The target is FAD synthase, the enzyme that converts FMN to FAD, from a Candidatus Woesearchaeota archaeon.

Target sequence, possibly a single domain: MRSVMVFGTFDPLHEGHRFLFREAKKHGDSLTVVVARDKNVLRVKGNEPAHKEQDRLRHVRAEPHVDRAVLGHIDDVYRILEETRPAVICLGYDQRAFTDTLEAELARRSITATVIRLPAYRPETYKSSLIKKSNSFSTA

Starting minibinder, 63 residues: SFDPGLAFLFFIDDFPLIPEELREAVERIAREARSSEEFRESMRRLFREHGYSERFREIFGRR

The two are predicted to dock like this:
């Protein structure tokens, strides 16, 4: 079984997240989503999330492409990678700085995982593409 | 200690809201910030100076 992992806050879920899950699932047989802890969101954003971590976890678990959803760790966010050792880690297209930092940490921890950057989700561009695709039947 | 590079693992859901023209600057701020307060202040300034204060508030909330 080829496991895929993604991370996020998901506060709340929206179409960009659902696109992320669909694209990530293409890279393996099982998708695990790691949900950020309330304390880590507060640390990074300066505000508590609108939804508690247990609610965010429940919402992510309910998504169609999500095979497993877990809470991340507070003190060492990379520890979940050591515990689960996914085959693939998917990141957003525009997260090049995260790619370098993540790969260095994977090497330091002797974790063998392929890091893949997913296509960018752009609501305006994505909607236009869907409209054009739908209209192709009308003009043929 | 704070690891700003790691923060983006948990901000992946906010990246589509970041204007394309700012994305390189956002990545630089994330690498260089030494605390969460410095990160947020640098982000606020960047967004304000380029006319994106509303986007900043969408990403970080207003409190």
């Amino acid at each position: 079984m080829r496991s895929v992992m993604v991370f996020g806050t998901f506060d709340p879920l929206h179409e960009g997240h659902r696109f992320l899950f669909r694209e990530a699932k293409k890279h393996g047989d099982s998708l695990t989503v790691v949900v950020a802890r309330d304390k880590n969101v507060l640390r990074v954003k300066g505000n508590e999330p609108a939804h508690k971590e247990q609610d965010r976890l429940r919402h992510v678990r309910a998504e169609p492409h999500v095979d497993r959803a877990v809470l991340g760790h507070i003190d060492d966010v990379y520890r979940i990678l050591e515990e689960t050792r996914p085959a693939v880690i998917c990141l957003g297209y525009d997260q090049r700085a995260f790619t370098d930092t993540l790969e260095a940490e994977l090497a330091r921890r002797s974790i063998t995982a392929t890091v893949i950057r997913l296509p960018a989700y752009r609501p305006e561009t994505y909607k236009s593409s869907l409209i054009k695709k739908s209209n192709s039947f009308s003009t043929a | 200690s704070f690891d700003p590079g790691l923060a983006f693992l948990f901000f992946i859901d906010d990246f589509p809201l970041i204007p394309e023209e700012l994305r390189e600057a956002v990545e630089r701020i994330a690498r260089e910030a030494r605390s969460s307060e410095e990160f947020r202040e640098s982000m606020r300034r960047l967004f304000r100076e380029h006319g994106y204060s509303e986007r900043f508030r969408e990403i970080f909330g207003r409190r």

The site includes target residues F7 to T9, A36, N40 to N47, V77, Y78 and D94 to L102. All structures here are computed, and every binding outcome is inferred from them rather than measured. Each variant is built from and compared with the reference, the best design so far. Swaps are in the binder, as is any residue not labelled as the target's.

Problem: D13 contacts target T9 and hydrogen-bonds to target F10 and H17, while E27 rests on target A97. What do D13E and E27D do?

Solution: They are predicted to be neutral, so the reference stays. E13 trades the hydrogen bond to target H17 for bonds to target T9, and D27 still reaches target A97. Both positions seem to tolerate either acid here.

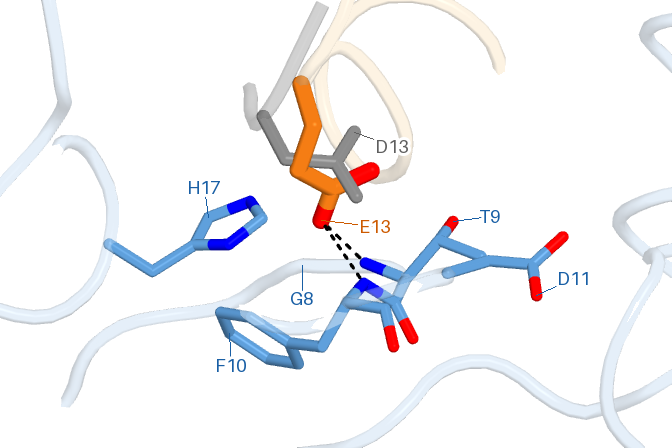
D13E near target T9, F10 and H17, with the old side chain gray, the new one orange and target residues blue. The close-ups each come from a single predicted structure, whose polar contacts are dashed; some don't hold up in repeat predictions, and the text doesn't count them.

Problem: P4 grazes target F98, L9 lies against target F7, and D14 forms a salt bridge with target K45. How do P4E, L9F and D14E fare?

Solution: The predicted effect is negative. No reliable binding pose emerges, so the cause is unclear.

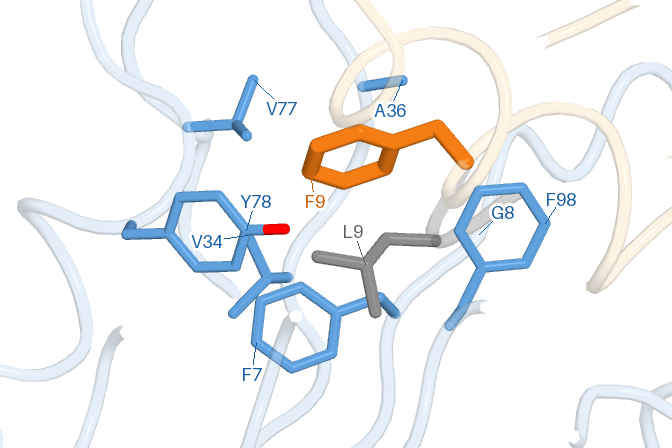
L9F among target F7, A36 and V77.

Problem: D14 pairs with target K45, and F15 rests on target D94 and Q95. What follows from D14N and F15Y?

Solution: The pair is predicted to improve binding greatly and gives the new reference. N14 hydrogen-bonds to target K45, and Y15 meets target D94, R96 and A97. The binder shifts, adding a salt bridge from D3 to target R43 and bringing A7 and F8 against target F98 and L102, respectively. This reseating may explain the gain, though neither swap is isolated.

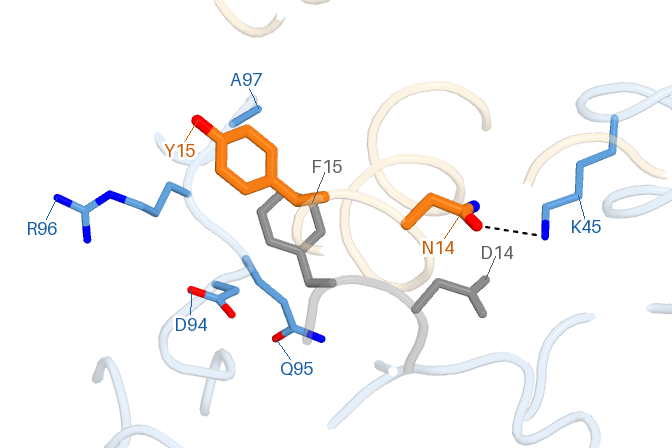
F15Y and D14N with target K45 and D94 to A97.

Problem: F8 sits among target F7, Y78, L91 and L102, while R63 has no lasting contact. What about F8L with R63Q?

Solution: They are predicted to be strongly deleterious. The binder cannot be placed with confidence, and the contacts do not explain why.

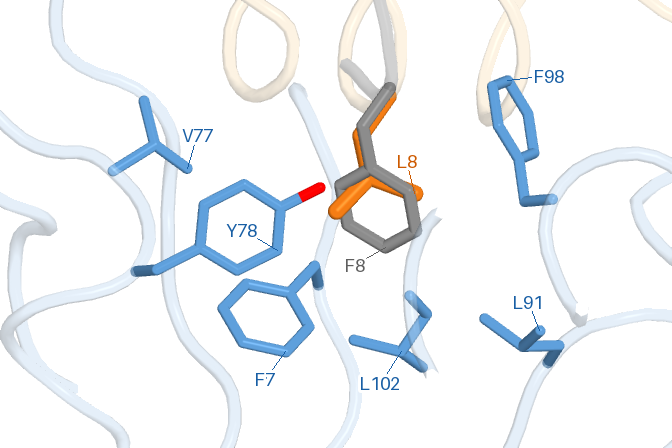
F8L among target F7, Y78, L91 and L102.

Problem: G5 brushes target V77 and Y78, and L9 leans on target V77. How do G5E and L9N change things?

Solution: The predicted effect is strongly negative. No dependable pose results, perhaps because polar side chains are costly to bury against this hydrophobic patch.

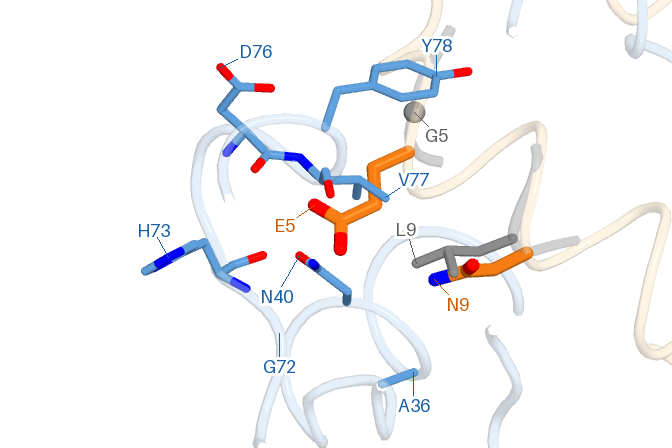
L9N and G5E near target V77 and Y78, with the variant laid onto the earlier pose.

Problem: A7 touches target F98, and F8 contacts target F7, Y78, L91 and L102. What do A7Y and F8T bring?

Solution: They are predicted to impair binding severely, leaving the pose uncertain. Tyrosine may crowd position 7, while small, polar threonine may fill the neighbouring pocket poorly.

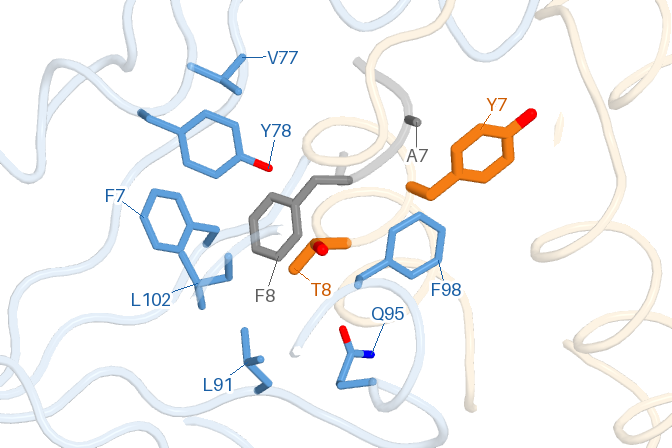
F8T and A7Y near target Y78, F98 and L102.

Problem: F11 lies on target A97 and F98, and Y15 on target D94, R96 and A97. What happens with F11Y and Y15P?

Solution: The swaps are predicted to be deleterious. In a shifted pose, Y11 meets target D94 and F98, P15 only skims target Y121, and D3 loses its salt bridge. Proline removes a broad ring and may distort the first helix.

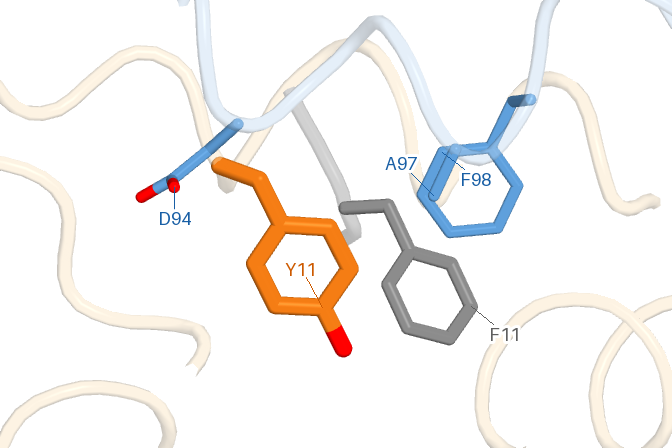
F11Y beside target D94, A97 and F98.

Problem: Y15 contacts target D94, R96 and A97. R40 hydrogen-bonds to the backbone of target R43 and lies along target V44 to G46, while R62 has no steady partner. How do Y15F, R40S and R62G fare?

Solution: Their predicted effect is very negative, with no convincing pose. Losing the tyrosine hydroxyl or the reach of R40 could contribute.

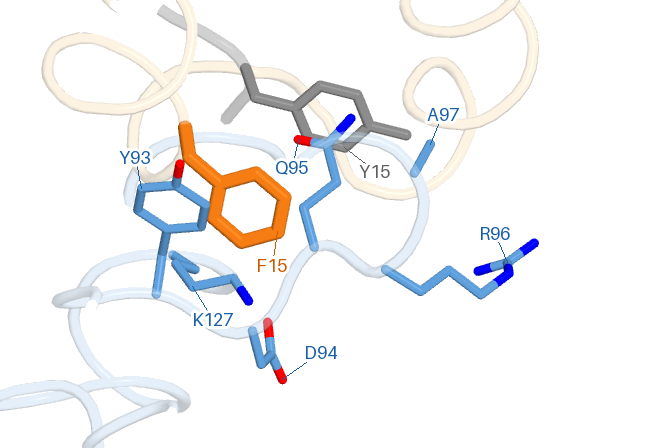
Y15F beside target D94, R96 and A97.

Problem: L6 rests against target N40 and R43, and E27 against target A97. What comes of L6V and E27D?

Solution: This variant is predicted to impair binding greatly and lacks a reliable pose. Since E27D was tolerated earlier, suspicion falls on valine, which is shorter than leucine and less suited to a helix.

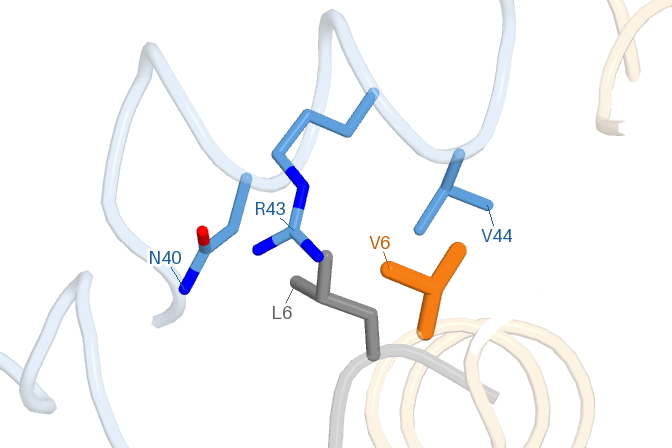
L6V near target N40, R43 and V44.

Problem: F8 occupies the pocket of target F7, Y78, L91 and L102, and P16 touches target D94. What do F8L and P16S do?

Solution: They are predicted to be beneficial, and the variant becomes the reference. L8 contacts target Y78, F98 and L102, S16 has no steady contact, and I12 moves from target Q95 to target L91. Replacing proline may relax the first helix. F8L fared very differently alongside R63Q, so its companion seems to matter.

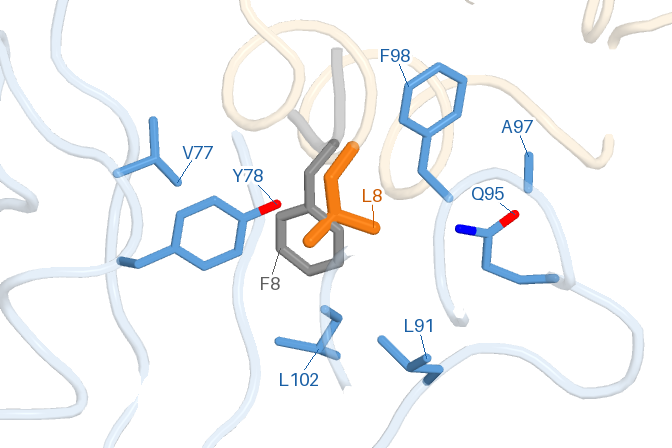
F8L among target Y78, F98 and L102.

Problem: L9 now touches target A36, while E58 has no regular partner on the target. What about L9V and E58D?

Solution: A large negative effect is predicted, and the pose is unresolved. Position 9 may need leucine's shape, though E58D could also unsettle the fourth helix.

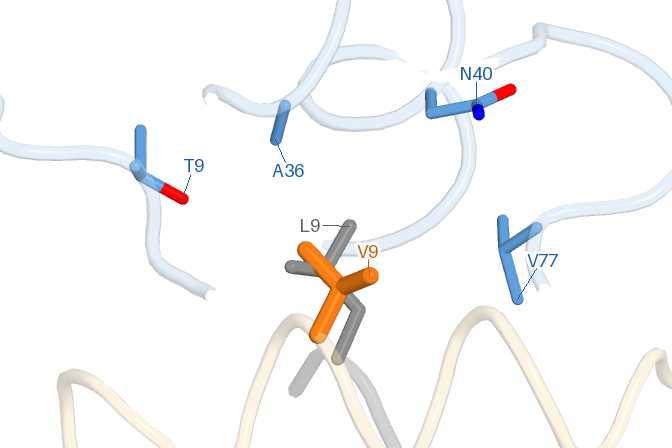
L9V near target A36 and V77.

Problem: V26 makes no steady target contact, S36 hydrogen-bonds to the backbone of target R43, and R63 grazes target G46 and N47. How do V26A, S36P and R63Q fare?

Solution: The predicted effect is positive, and all three enter the reference. A26 still has no partner, P36 brushes target R43, and Q63 hydrogen-bonds to the backbone of target K45. F10 also reaches target K45, and I12 regains a backbone hydrogen bond to target Q95. These gains may outweigh the lost serine bond.

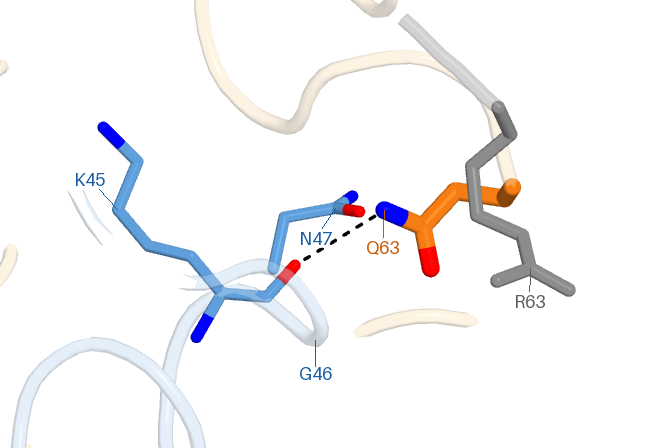
R63Q beside target K45, G46 and N47.

Problem: S1 skims target F98, and A7 sits against the same ring. What follows from S1I and A7F?

Solution: They are predicted to be highly deleterious. I1 makes no lasting contact. The binder's F7 reaches target V44 and F98, but F2 loses target V44 and D3 its salt bridge, suggesting that the bulky ring displaces its neighbours.

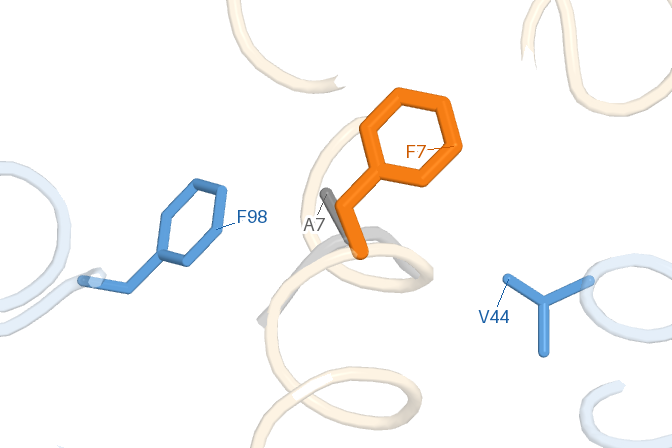
A7F with target V44 and F98.

Problem: L8 contacts target Y78, F98 and L102; F10 meets target V44 and K45; and Y15 covers target D94, R96 and A97. What do L8W, F10I and Y15D do?

Solution: The set is predicted to impair binding sharply. The pose moves, with W8 on target A97 and F98, I10 on target N40, V41, V44 and K45, and D15 scarcely reaching target H14 and H17. Tryptophan may overfill the pocket, and target D94 may repel the aspartate.

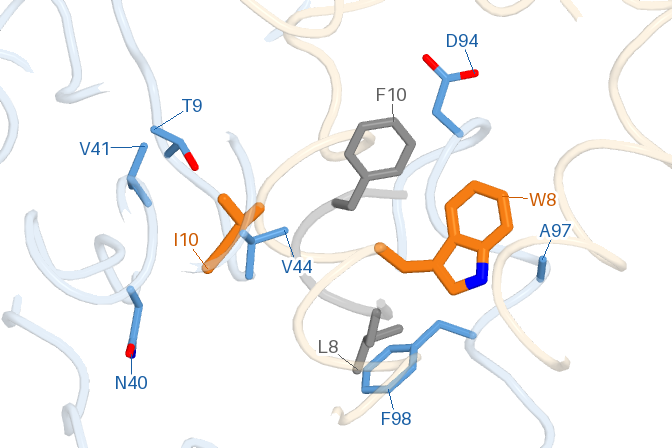
L8W and F10I near target V44, A97 and F98, with the old binder laid onto the new pose.

Problem: E27 touches target A97, while R31 lies on target F98 and forms a salt bridge with target D100. What about E27H and R31T?

Solution: The predicted effect is strongly negative. H27 meets target F98, T31 loses contact, and A7, L8 and F11 each give up some packing. R31 may help hold this side of the interface together.

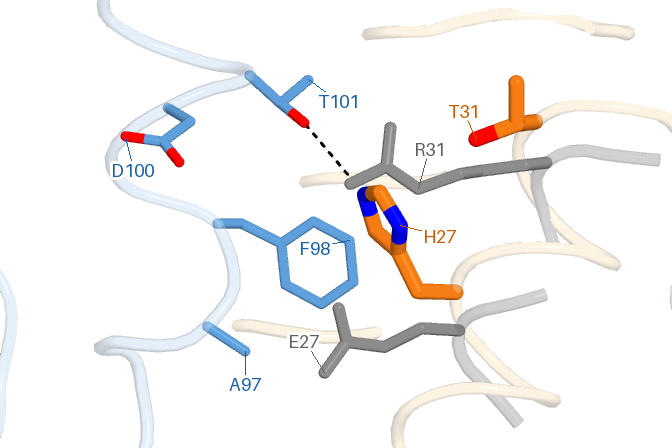
E27H and R31T near target A97, F98 and D100.

Problem: F11 rests on target A97 and F98, F39 touches target V44, and R40 runs along target R43 to G46. How do F11Y, F39I and R40K fare?

Solution: They are predicted to be very deleterious, with no trustworthy pose. Lysine may not reproduce arginine's hydrogen bonding, but either phenylalanine swap could also matter.

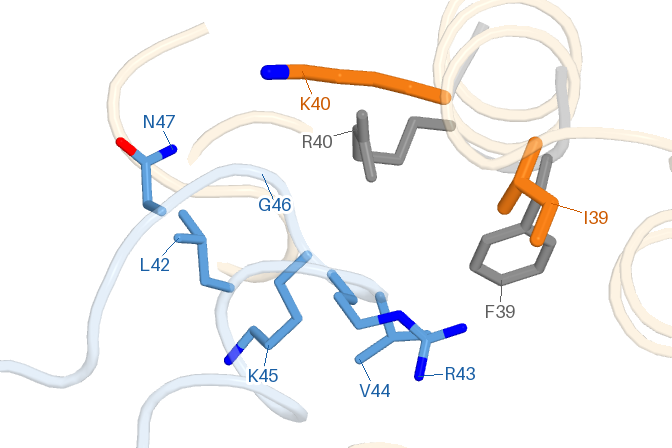
R40K and F39I near target R43 to G46, with the variant laid onto the earlier pose.

Problem: F10 lies against target V44 and K45, and Q63 bonds to the backbone of target K45. What comes of F10A and Q63F?

Solution: The pair is predicted to impair binding severely, and placement becomes uncertain. Alanine probably leaves a gap, and phenylalanine's side chain cannot replace glutamine's hydrogen bond.

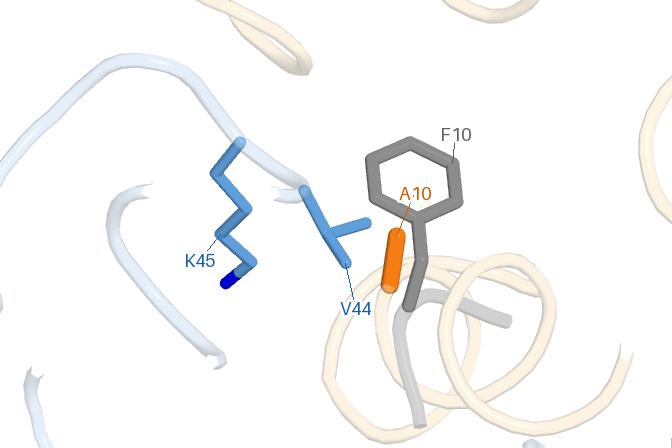
F10A beside target V44 and K45.

Problem: R31 engages target F98 and D100, while F60 rests on target K45 and hydrogen-bonds through its backbone to target N47. What do R31L and F60K bring?

Solution: A strongly negative effect is predicted. L31 only grazes target A97 and T101, and K60 keeps the backbone bond but loses the packing. The missing salt bridge and a positive charge near target K45 are both plausible causes.

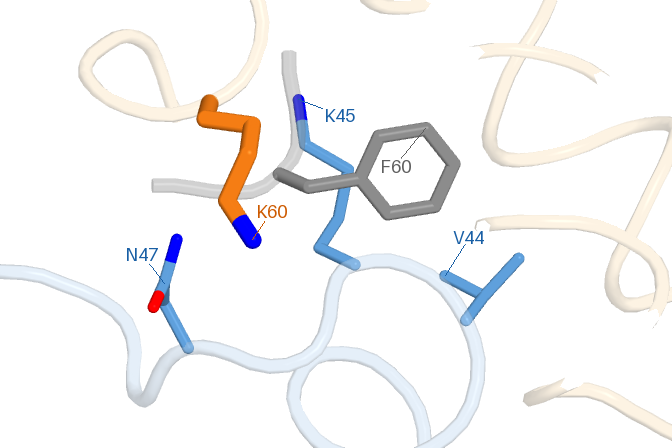
F60K near target V44, K45 and N47.

The best design overall carries F8L, D14N, F15Y, P16S, V26A, S36P and R63Q. It has a confidently modelled interface and is predicted to bind far better than the start.

Final sequence: SFDPGLALLFFIDNYSLIPEELREAAERIAREARSPEEFRESMRRLFREHGYSERFREIFGRQ

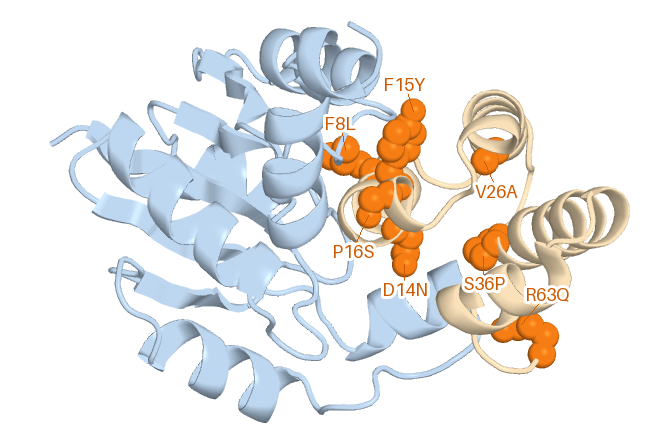
The final complex, with the target pale blue, the binder pale orange and side chains that differ from the start as orange spheres.

The predictions favor a hydrophobic face on the first helix: L6 and F10 against target V44, small A7 and aromatic F11 against target F98, L8 by target Y78 and L102, L9 on target A36, and I12 on target F7. Toward that helix's end they favor polar groups, with an acid at 13 by target T9, N14 together with Y15, and S16, which in the final model hydrogen-bonds to target D94. On the flanks, they favor R31 pairing with target D100, D3 pairing with target R43, and R40, F60 and Q63 along target R43 to N47.

Because the swaps come in groups, lessons about single positions remain inferences. The predictions disfavor variants with bulk at 7, tryptophan or threonine at 8, valine at 6 or 9, proline or aspartate at 15, or loss of the arginines at 31 and 40 or the phenylalanines at 10, 11 and 60.